# An antibody Fv against RsfS

The target was ribosomal silencing factor RsfS from Alphaproteobacteria.

Target sequence: MKNQNKIRELGNKERAIDIKDLVLSCLDRDKAEDVTLIDLEGKADFAHFMVVASGRSTRHVNSLAEKILADIKNEGFGGVGVEGMKEGNWVLIDALDVVIHIFIPEVRENYNIEKMWNFTLPVERTEA

Starting Fv, numbered sequentially along each chain: VH: QVQLQQSGAEVKKPGSSVKVSCKASGGGISNLIISWVRQAPGQGLEWMGGIIRIYRYANYAQKFQGRVTITADESTSTAYMELSSLRSEDTAVYYCAQLDLRYFPLDYWGKGTLVTVSS VL: SYVLTQPPSASGTPGQRVAISCSGSNSNIGSNGAHWYQQLPGAAPKLLIYSNNNRPSGVPDRFSGSNSGTSASLAISRLQSEDEADYYCAALDDSLRSFVFGGGTKVTVL

The two are predicted to dock like this:
């Protein structure tokens, strides 16, 4: 059964992979720490991938976020939202197909971000 | 601290729709997930659904699937719950509440919005 | 019907201890723990206990929570007249992808 209650439309998996690879490359280049990639296939349907990373300070977290936003814009991927840059403790970037969470480590330890999957319906395979 | 301010009471006829608002202030990213819970007179609490605000991604309790729509307007930090095809048994107080991301309780609640469905 | 099961009522006299049970499953209380809410007449629910046994700031220490497996319990020690309220257990349910409540327990102070 398809998820009938979602309010967003995702691009195909190939586009998502391009965005994910761009984000991972940016995080590596700019020395993000503890980078985790989560393929959401079979787990959730709000995105194709979730990327979680840590920055060493609020300045570093904000710098990582700014560079990801710039790289996404430069590659022509649209529809990007961002939250949390004012404080820099936890920044969320919504690139539709890929969602990115960047934390300082202390905040990351306090939040169970993986449990957000509990707000999605089960992902069902569309080809049988 | 998060504060959730809900729109005022409404009286509706059967078959119509109602849209209740919930404006969040304070808390920043901690109010990322807003849930809607209703309580009919003399009855218990019933979770209707929730939204991950920045993703604009909503999930609904099976009972309400097809009749409820939850949305968010990030420019005003406001979530909305719209319930369609109203019946008299939809008369209830409708609460919004924040779902905390550490241990996942509904830790901050609005004061509720009474919706009365009568002919 | 409610996913979590609570007794519909409980009572005690001032100074006594009252306990409220809540039965769930592995997909809710067993995986995610239980939360408890107090609802005074005419008011919104208030978080009383979260993640089985944690008290938010401002909740008196005579309220305590515990769990065993897929069940949880709220205890009110040194019962006071202002404790007369409805009490709900709740949990995130992984299988239903939803937040679930018990049917509520009306506590009466005799």
């Amino acid at each position: 059964m398809k998820n009938q209650n979602k309010i967003r439309e995702l691009g195909n998996k190939e586009r998502a992979i391009d965005i994910k690879d761009l984000v991972l490359s940016c995080l590596d280049r700019d020395k993000a720490e503890d980078v985790t990639l989560i393929d959401l296939e079979g787990k959730a349907d709000f995105a194709h991938f979730m990327v979680v990373a840590s920055g060493r300070s609020t300045r570093h977290v904000n710098s990582l976020a700014e560079k990801i936003l710039a790289d996404i814009k430069n590659e022509g991927f649209g529809g990007v939202g961002v939250e949390g840059m004012k404080e820099g403790n936890w920044v969320l970037i919504d690139a539709l197909d890929v969602v990115i969470h960047i934390f300082i480590p202390e905040v990351r330890e306090n939040y169970n971000i993986e449990k957000m999957w509990n707000f999605t319906l089960p992902v069902e395979r569309t080809e049988a | 601290q998060v504060q959730l301010q809900q729109s005022g009471a409404e009286v509706k006829k059967p078959g119509s729709s109602v849209k209740v608002s919930c404006k969040a202030s304070g808390g920043g990213i901690s109010n990322l997930i807003i849930s809607w819970v209703r309580q009919a007179p003399g009855q218990g609490l019933e979770w209707m659904g929730g939204i991950i605000r920045i993703y604009r991604y909503a999930n609904y309790a099976q009972k309400f699937q097809g009749r409820v729509t939850i949305t968010a307007d990030e420019s005003t930090s406001t979530a909305y719950m719209e319930l369609s095809s109203l019946r008299s048994e939809d008369t209830a107080v409708y609460y919004c509440a924040q779902l905390d991301l550490r241990y996942f309780p509904l830790d901050y609640w609005g004061k509720g919005t009474l919706v009365t469905v009568s002919s | 019907s409610y996913v979590l099961t609570q007794p519909p009522s409980a009572s005690g006299t001032p100074g006594q201890r009252v306990a409220i049970s809540c039965s769930g499953s592995n997909s809710n209380i067993g995986s995610n723990g239980a939360h408890w809410y107090q609802q005074l007449p005419g008011a919104a629910p208030k978080l009383l206990i979260y993640s089985n046994n944690n008290r938010p700031s401002g909740v008196p220490d005579r309220f305590s929570g515990s769990n065993s497996g897929t069940s949880a319990s709220l205890a009110i020690s040194r019962l006071q007249s202002e404790d007369e309220a409805d009490y709900y257990c709740a949990a995130l349910d992984d299988s239903l992808r939803s937040f679930v409540f018990g049917g509520g327990t009306k506590v009466t102070v005799l």

Binding was never measured, and all structures and effects described here are computed predictions.

## The heavy-chain loops

The first trial, heavy-chain L101->W, was expected to give a weaker binder than its parent, the starting design. The leucine, in CDR-H3, had rested against target W90 and Y111, with a backbone hydrogen bond to target N112. The variant could not be placed reliably, perhaps because tryptophan was too bulky there.

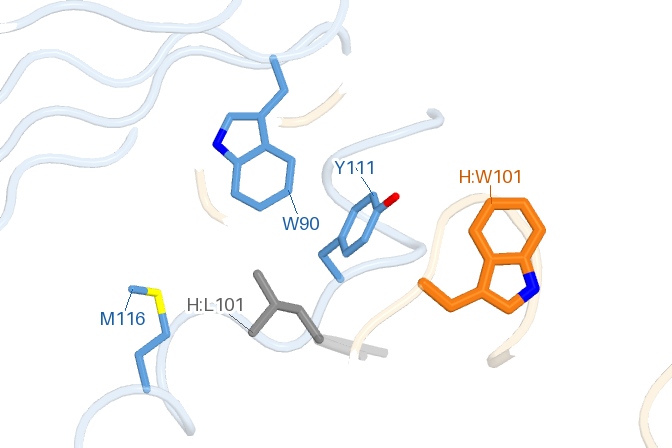
Heavy-chain L101->W overlaid on the parent's pose near target W90, Y111 and M116, with the old side chain gray, the new one orange and the target blue. In every panel, a dashed line is a polar contact in that particular model; a bond that most other predictions lack is treated as absent in the text.

Heavy-chain L32->G and Y57->D with light-chain D94->S were also expected to weaken binding. L32 had touched target L92, Y57 had hydrogen-bonded to target N3 and D45, and light-chain D94 had formed a salt bridge with target K115. No dependable pose emerged. An aspartate near target D45 might have been repelled, but any of the mutations could have been responsible.

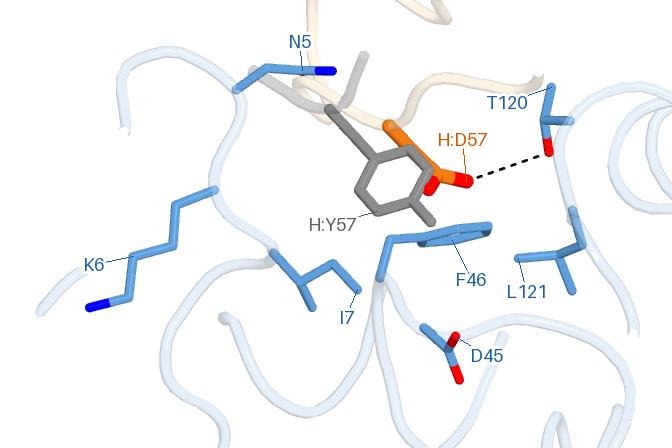
Heavy-chain Y57->D with target K6, D45, F46 and T120.

## CDR-H2 and the surface around target F46

Combining heavy-chain I54->S and Y55->V was expected to make a far weaker binder. I54 had lain against target V82, E83 and L92, and Y55 against target R8, F46, L92 and V99. Shrinking both probably left too little to cover this largely hydrophobic surface, though the new pose was uncertain.

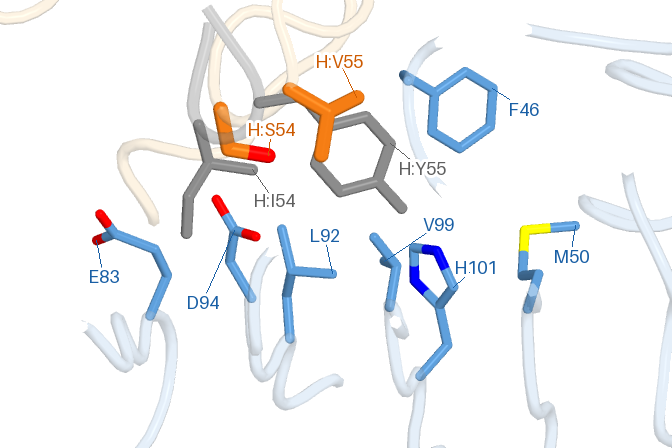
Heavy-chain I54->S and Y55->V with target F46, E83, L92 and V99.

With heavy-chain Y55->L alone, the design was expected to be a far stronger binder, and it became the parent. Leucine gave up the tyrosine's hydrogen bond to target H101 and its contact with target L92. It kept the backbone hydrogen bond to target R8, stayed against F46 and V99, and reached target D94 and W117. As the pose shifted, heavy-chain L32 met target W90 and heavy-chain I52 met W117. Leucine's shape may have let the neighbouring side chains settle more snugly.

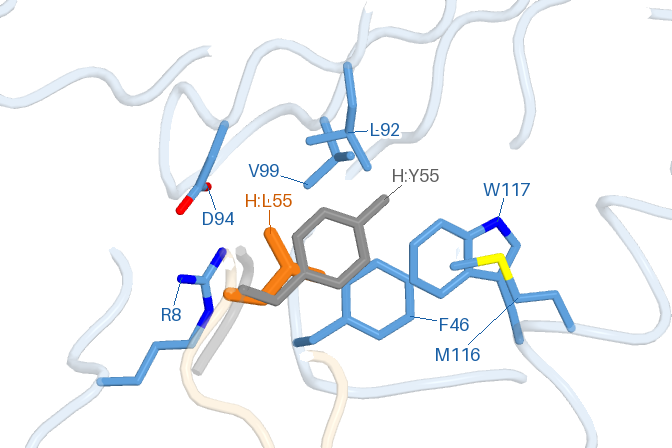
Heavy-chain Y55->L with target R8, F46, V99 and W117.

## Around target W90 and Y111

Weaker binding was expected from heavy-chain L101->F with R102->Q. Phenylalanine still touched target W90 and Y111 but lost the leucine's contact with target M116, while glutamine, like arginine, lay against target N110 and Y111. Either the rigid ring or the missing positive charge could have mattered.

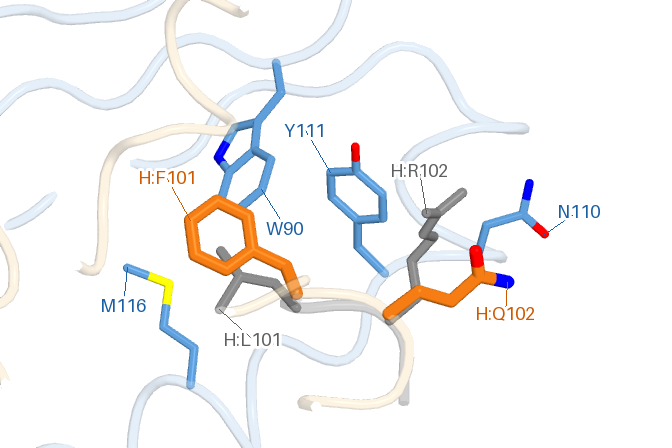
Heavy-chain L101->F and R102->Q with target W90, N110, Y111 and M116.

Heavy-chain I29->F and L101->Y with light-chain S98->W were expected to yield a much weaker binder. I29 and L101 had both leaned on target W90, whereas S98 had no lasting contact. The model found no trustworthy pose, so crowding by the aromatic rings remained only a guess.

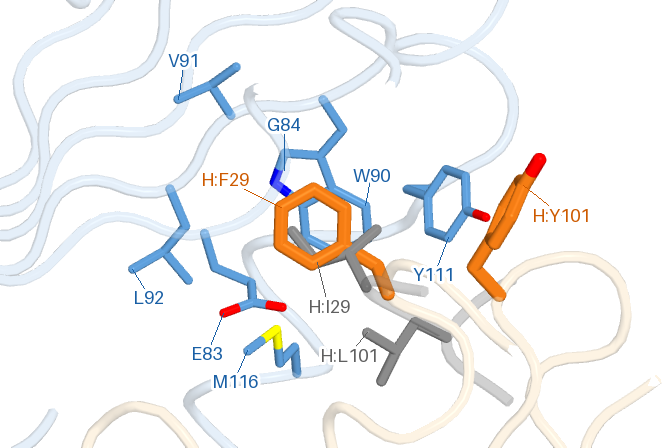
Heavy-chain I29->F and L101->Y overlaid on the parent's pose near target E83, W90 and Y111.

The next trial joined heavy-chain I29->L and R56->N with light-chain S98->A. This variant was expected to be a stronger binder and was carried forward. In a shifted pose, L29 kept the isoleucine's contacts with target E83 and W90 and added V91 and L92. Heavy-chain position 56 still only grazed the target, and A98 stayed clear. Broader hydrophobic packing by L29 was a plausible cause, but it was not tested alone.

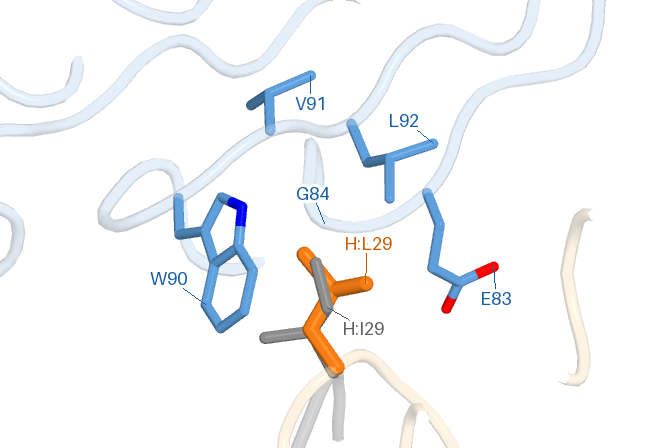
Heavy-chain I29->L with target E83, W90, V91 and L92.

## The edge near target N110

Light-chain N54->K, in CDR-L2, was expected to produce a far weaker binder. The asparagine had made no persistent contact, and lysine merely brushed target N110. Yet the pose moved: heavy-chain L29 left target V91 and L92, and heavy-chain L55 lost its backbone hydrogen bond to target R8. Contacts gained with target W117 and T120 apparently did not compensate. Why so peripheral a change moved the Fv was unclear.

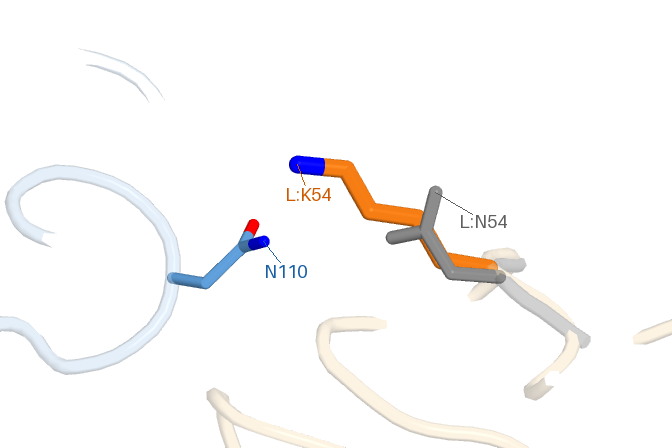
Light-chain N54->K near target N110, with the parent overlaid on the new pose.

For heavy-chain L55->I with R102->W, the expectation was again much weaker binding. L55 had nestled against target F46 and V99, and R102 had lain along target N110 and Y111. The variant had no reliable pose. Isoleucine branches closer to the backbone than leucine, and tryptophan is bulky and uncharged, so either might have spoiled the fit.

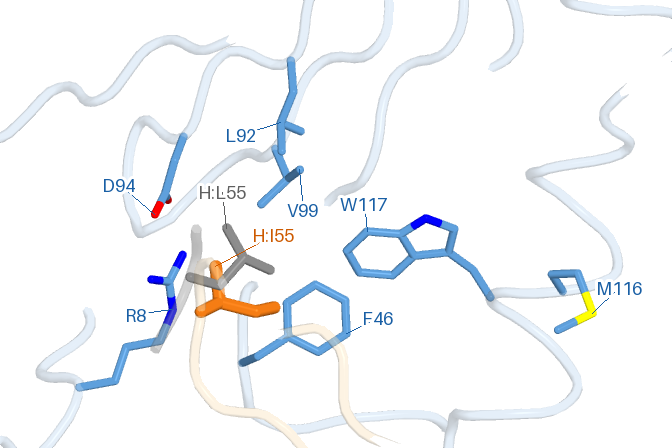
Heavy-chain L55->I with target R8, F46, L92 and V99.

Heavy-chain R102->I and F104->N with light-chain L92->V were expected to make a far weaker binder. I102 kept target Y111 but lost N110 and the backbone hydrogen bond to N112. Phenylalanine had pressed against target N112 and K115, whereas asparagine scarcely reached K115. Light-chain V92 preserved the contact with target F119. The shorter CDR-H3 side chains probably left this edge poorly covered.

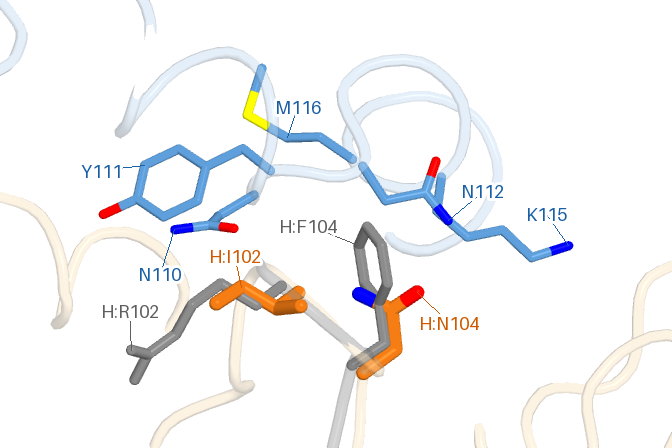
Heavy-chain R102->I and F104->N with target N110, Y111, N112 and K115.

A stronger binder was expected from heavy-chain R102->K with light-chain D93->T, and this pair passed into the parent. Lysine stayed against target N110 and Y111, exchanging the hydrogen bond to N112 for one to the backbone of target E109. Light-chain position 93 had no stable contact before or after. The pose shifted, bringing heavy-chain I33 and I52 onto target W117 and heavy-chain L99 onto target M116, while light-chain N32 lost its hydrogen bond to target K115. Lysine's amine suits a backbone carbonyl at a helix end, although T93 could have helped indirectly.

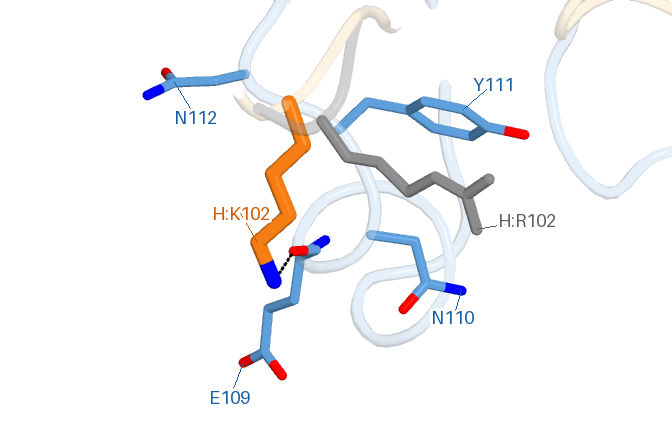
Heavy-chain R102->K with target E109, N110, Y111 and N112.

## Target M116 and W117

Heavy-chain I33->F and L55->W with light-chain S31->N were expected to weaken binding greatly. F33 touched target M116 instead of W117. W55 kept target F46 and V99 but lost the backbone hydrogen bond to R8, and light-chain position 31 still only skimmed target K115. The larger rings may have pushed the heavy chain out of place.

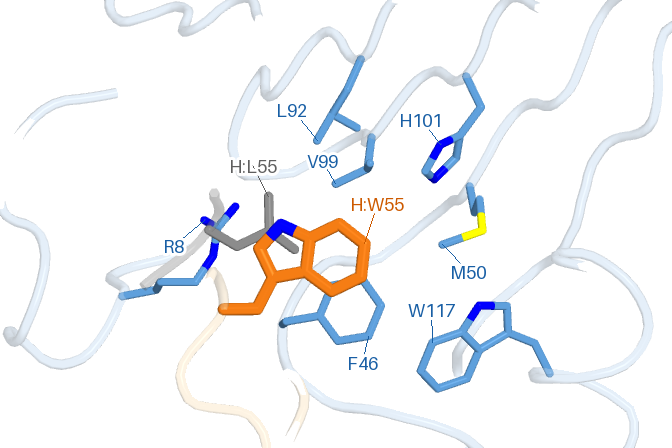
Heavy-chain L55->W with target R8, F46, V99 and W117.

Restoring the original residues through heavy-chain L55->Y and N56->R was expected to give a far weaker binder. Tyrosine regained its hydrogen bond to target H101 and added contacts with target L92 and M116, while arginine settled against target I7. However, heavy-chain I33 slid from target W117 to M116, and light-chain L92 lost M116. As in the earlier comparison with leucine, tyrosine's own contacts seemed to come at its neighbours' expense.

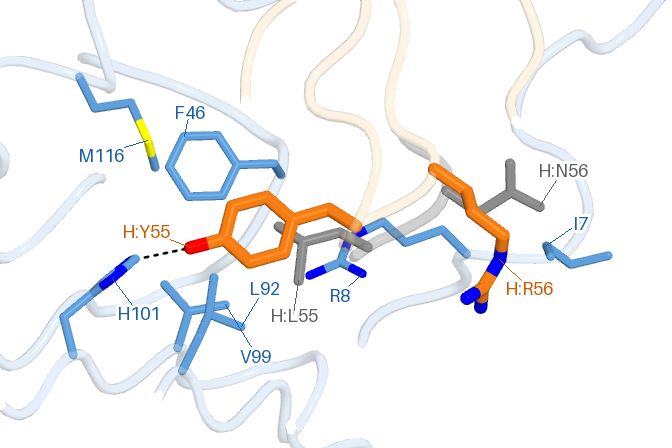
Heavy-chain L55->Y and N56->R with target I7, R8, F46 and H101.

With heavy-chain S30->G and I33->Y and light-chain L92->Q, a much weaker binder was expected. Glycine loosened the serine's contact with target Y111, Y33 traded target W117 for M116, and Q92 lost the leucine's hold on M116. Heavy-chain K102 hydrogen-bonded to target N110 instead of E109. Disturbed hydrophobic packing was a likely cause, though no single mutation could be blamed.

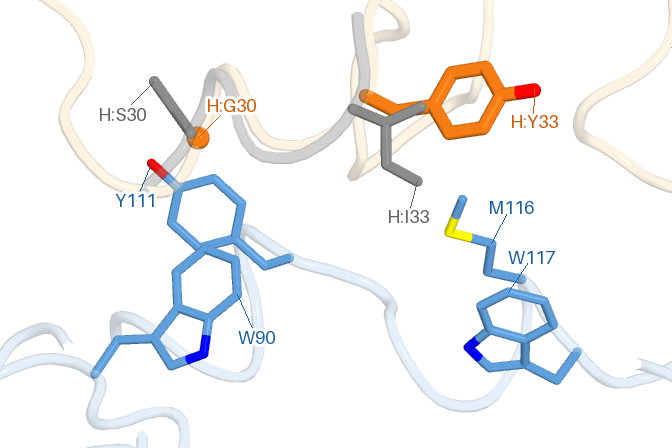
Heavy-chain S30->G and I33->Y with target W90, Y111, M116 and W117.

## What the target wants

The best design carried heavy-chain I29->L, Y55->L, R56->N and R102->K with light-chain D93->T and S98->A. It had a confidently modelled interface and was expected to be a far stronger binder than the starting Fv.

Final sequence: VH: QVQLQQSGAEVKKPGSSVKVSCKASGGGLSNLIISWVRQAPGQGLEWMGGIIRILNYANYAQKFQGRVTITADESTSTAYMELSSLRSEDTAVYYCAQLDLKYFPLDYWGKGTLVTVSS VL: SYVLTQPPSASGTPGQRVAISCSGSNSNIGSNGAHWYQQLPGAAPKLLIYSNNNRPSGVPDRFSGSNSGTSASLAISRLQSEDEADYYCAALTDSLRAFVFGGGTKVTVL

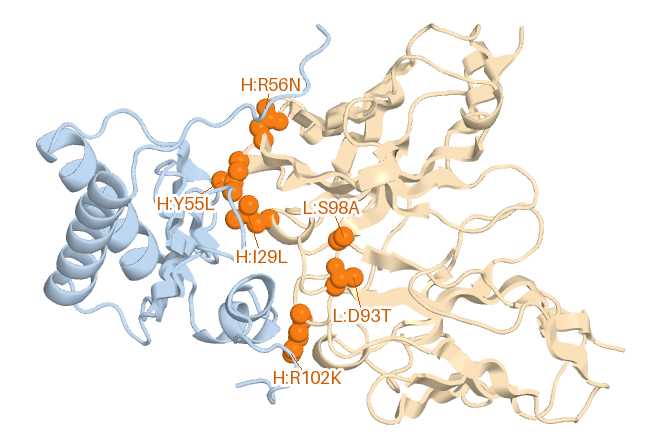
The final complex, with the target pale blue, the binder pale orange and side chains differing from the start as orange spheres.

The predictions favored medium-sized aliphatic side chains on the target's hydrophobic surface. The clearest case was heavy-chain L55, against target F46 and V99 with a backbone hydrogen bond to R8. Heavy-chain L29, L32 and L101 covered target W90, heavy-chain I54 met target L92, and heavy-chain I33 and I52 met W117. Heavy-chain L99 and F104 and light-chain L92 gathered around target M116. At the polar edges, the favored design kept hydrogen-bond donors: heavy-chain Y57 for target D45 and heavy-chain K102 for the backbone of target E109.

The predictions disfavored tyrosine at heavy-chain 55, tryptophan at heavy-chain 101 and lysine at light-chain 54. Evidence from combined mutations also argued, less firmly, against other aromatics at heavy-chain 29, 33, 55 and 101, uncharged residues at heavy-chain 102, and small polar residues at heavy-chain 54, 57 and 104.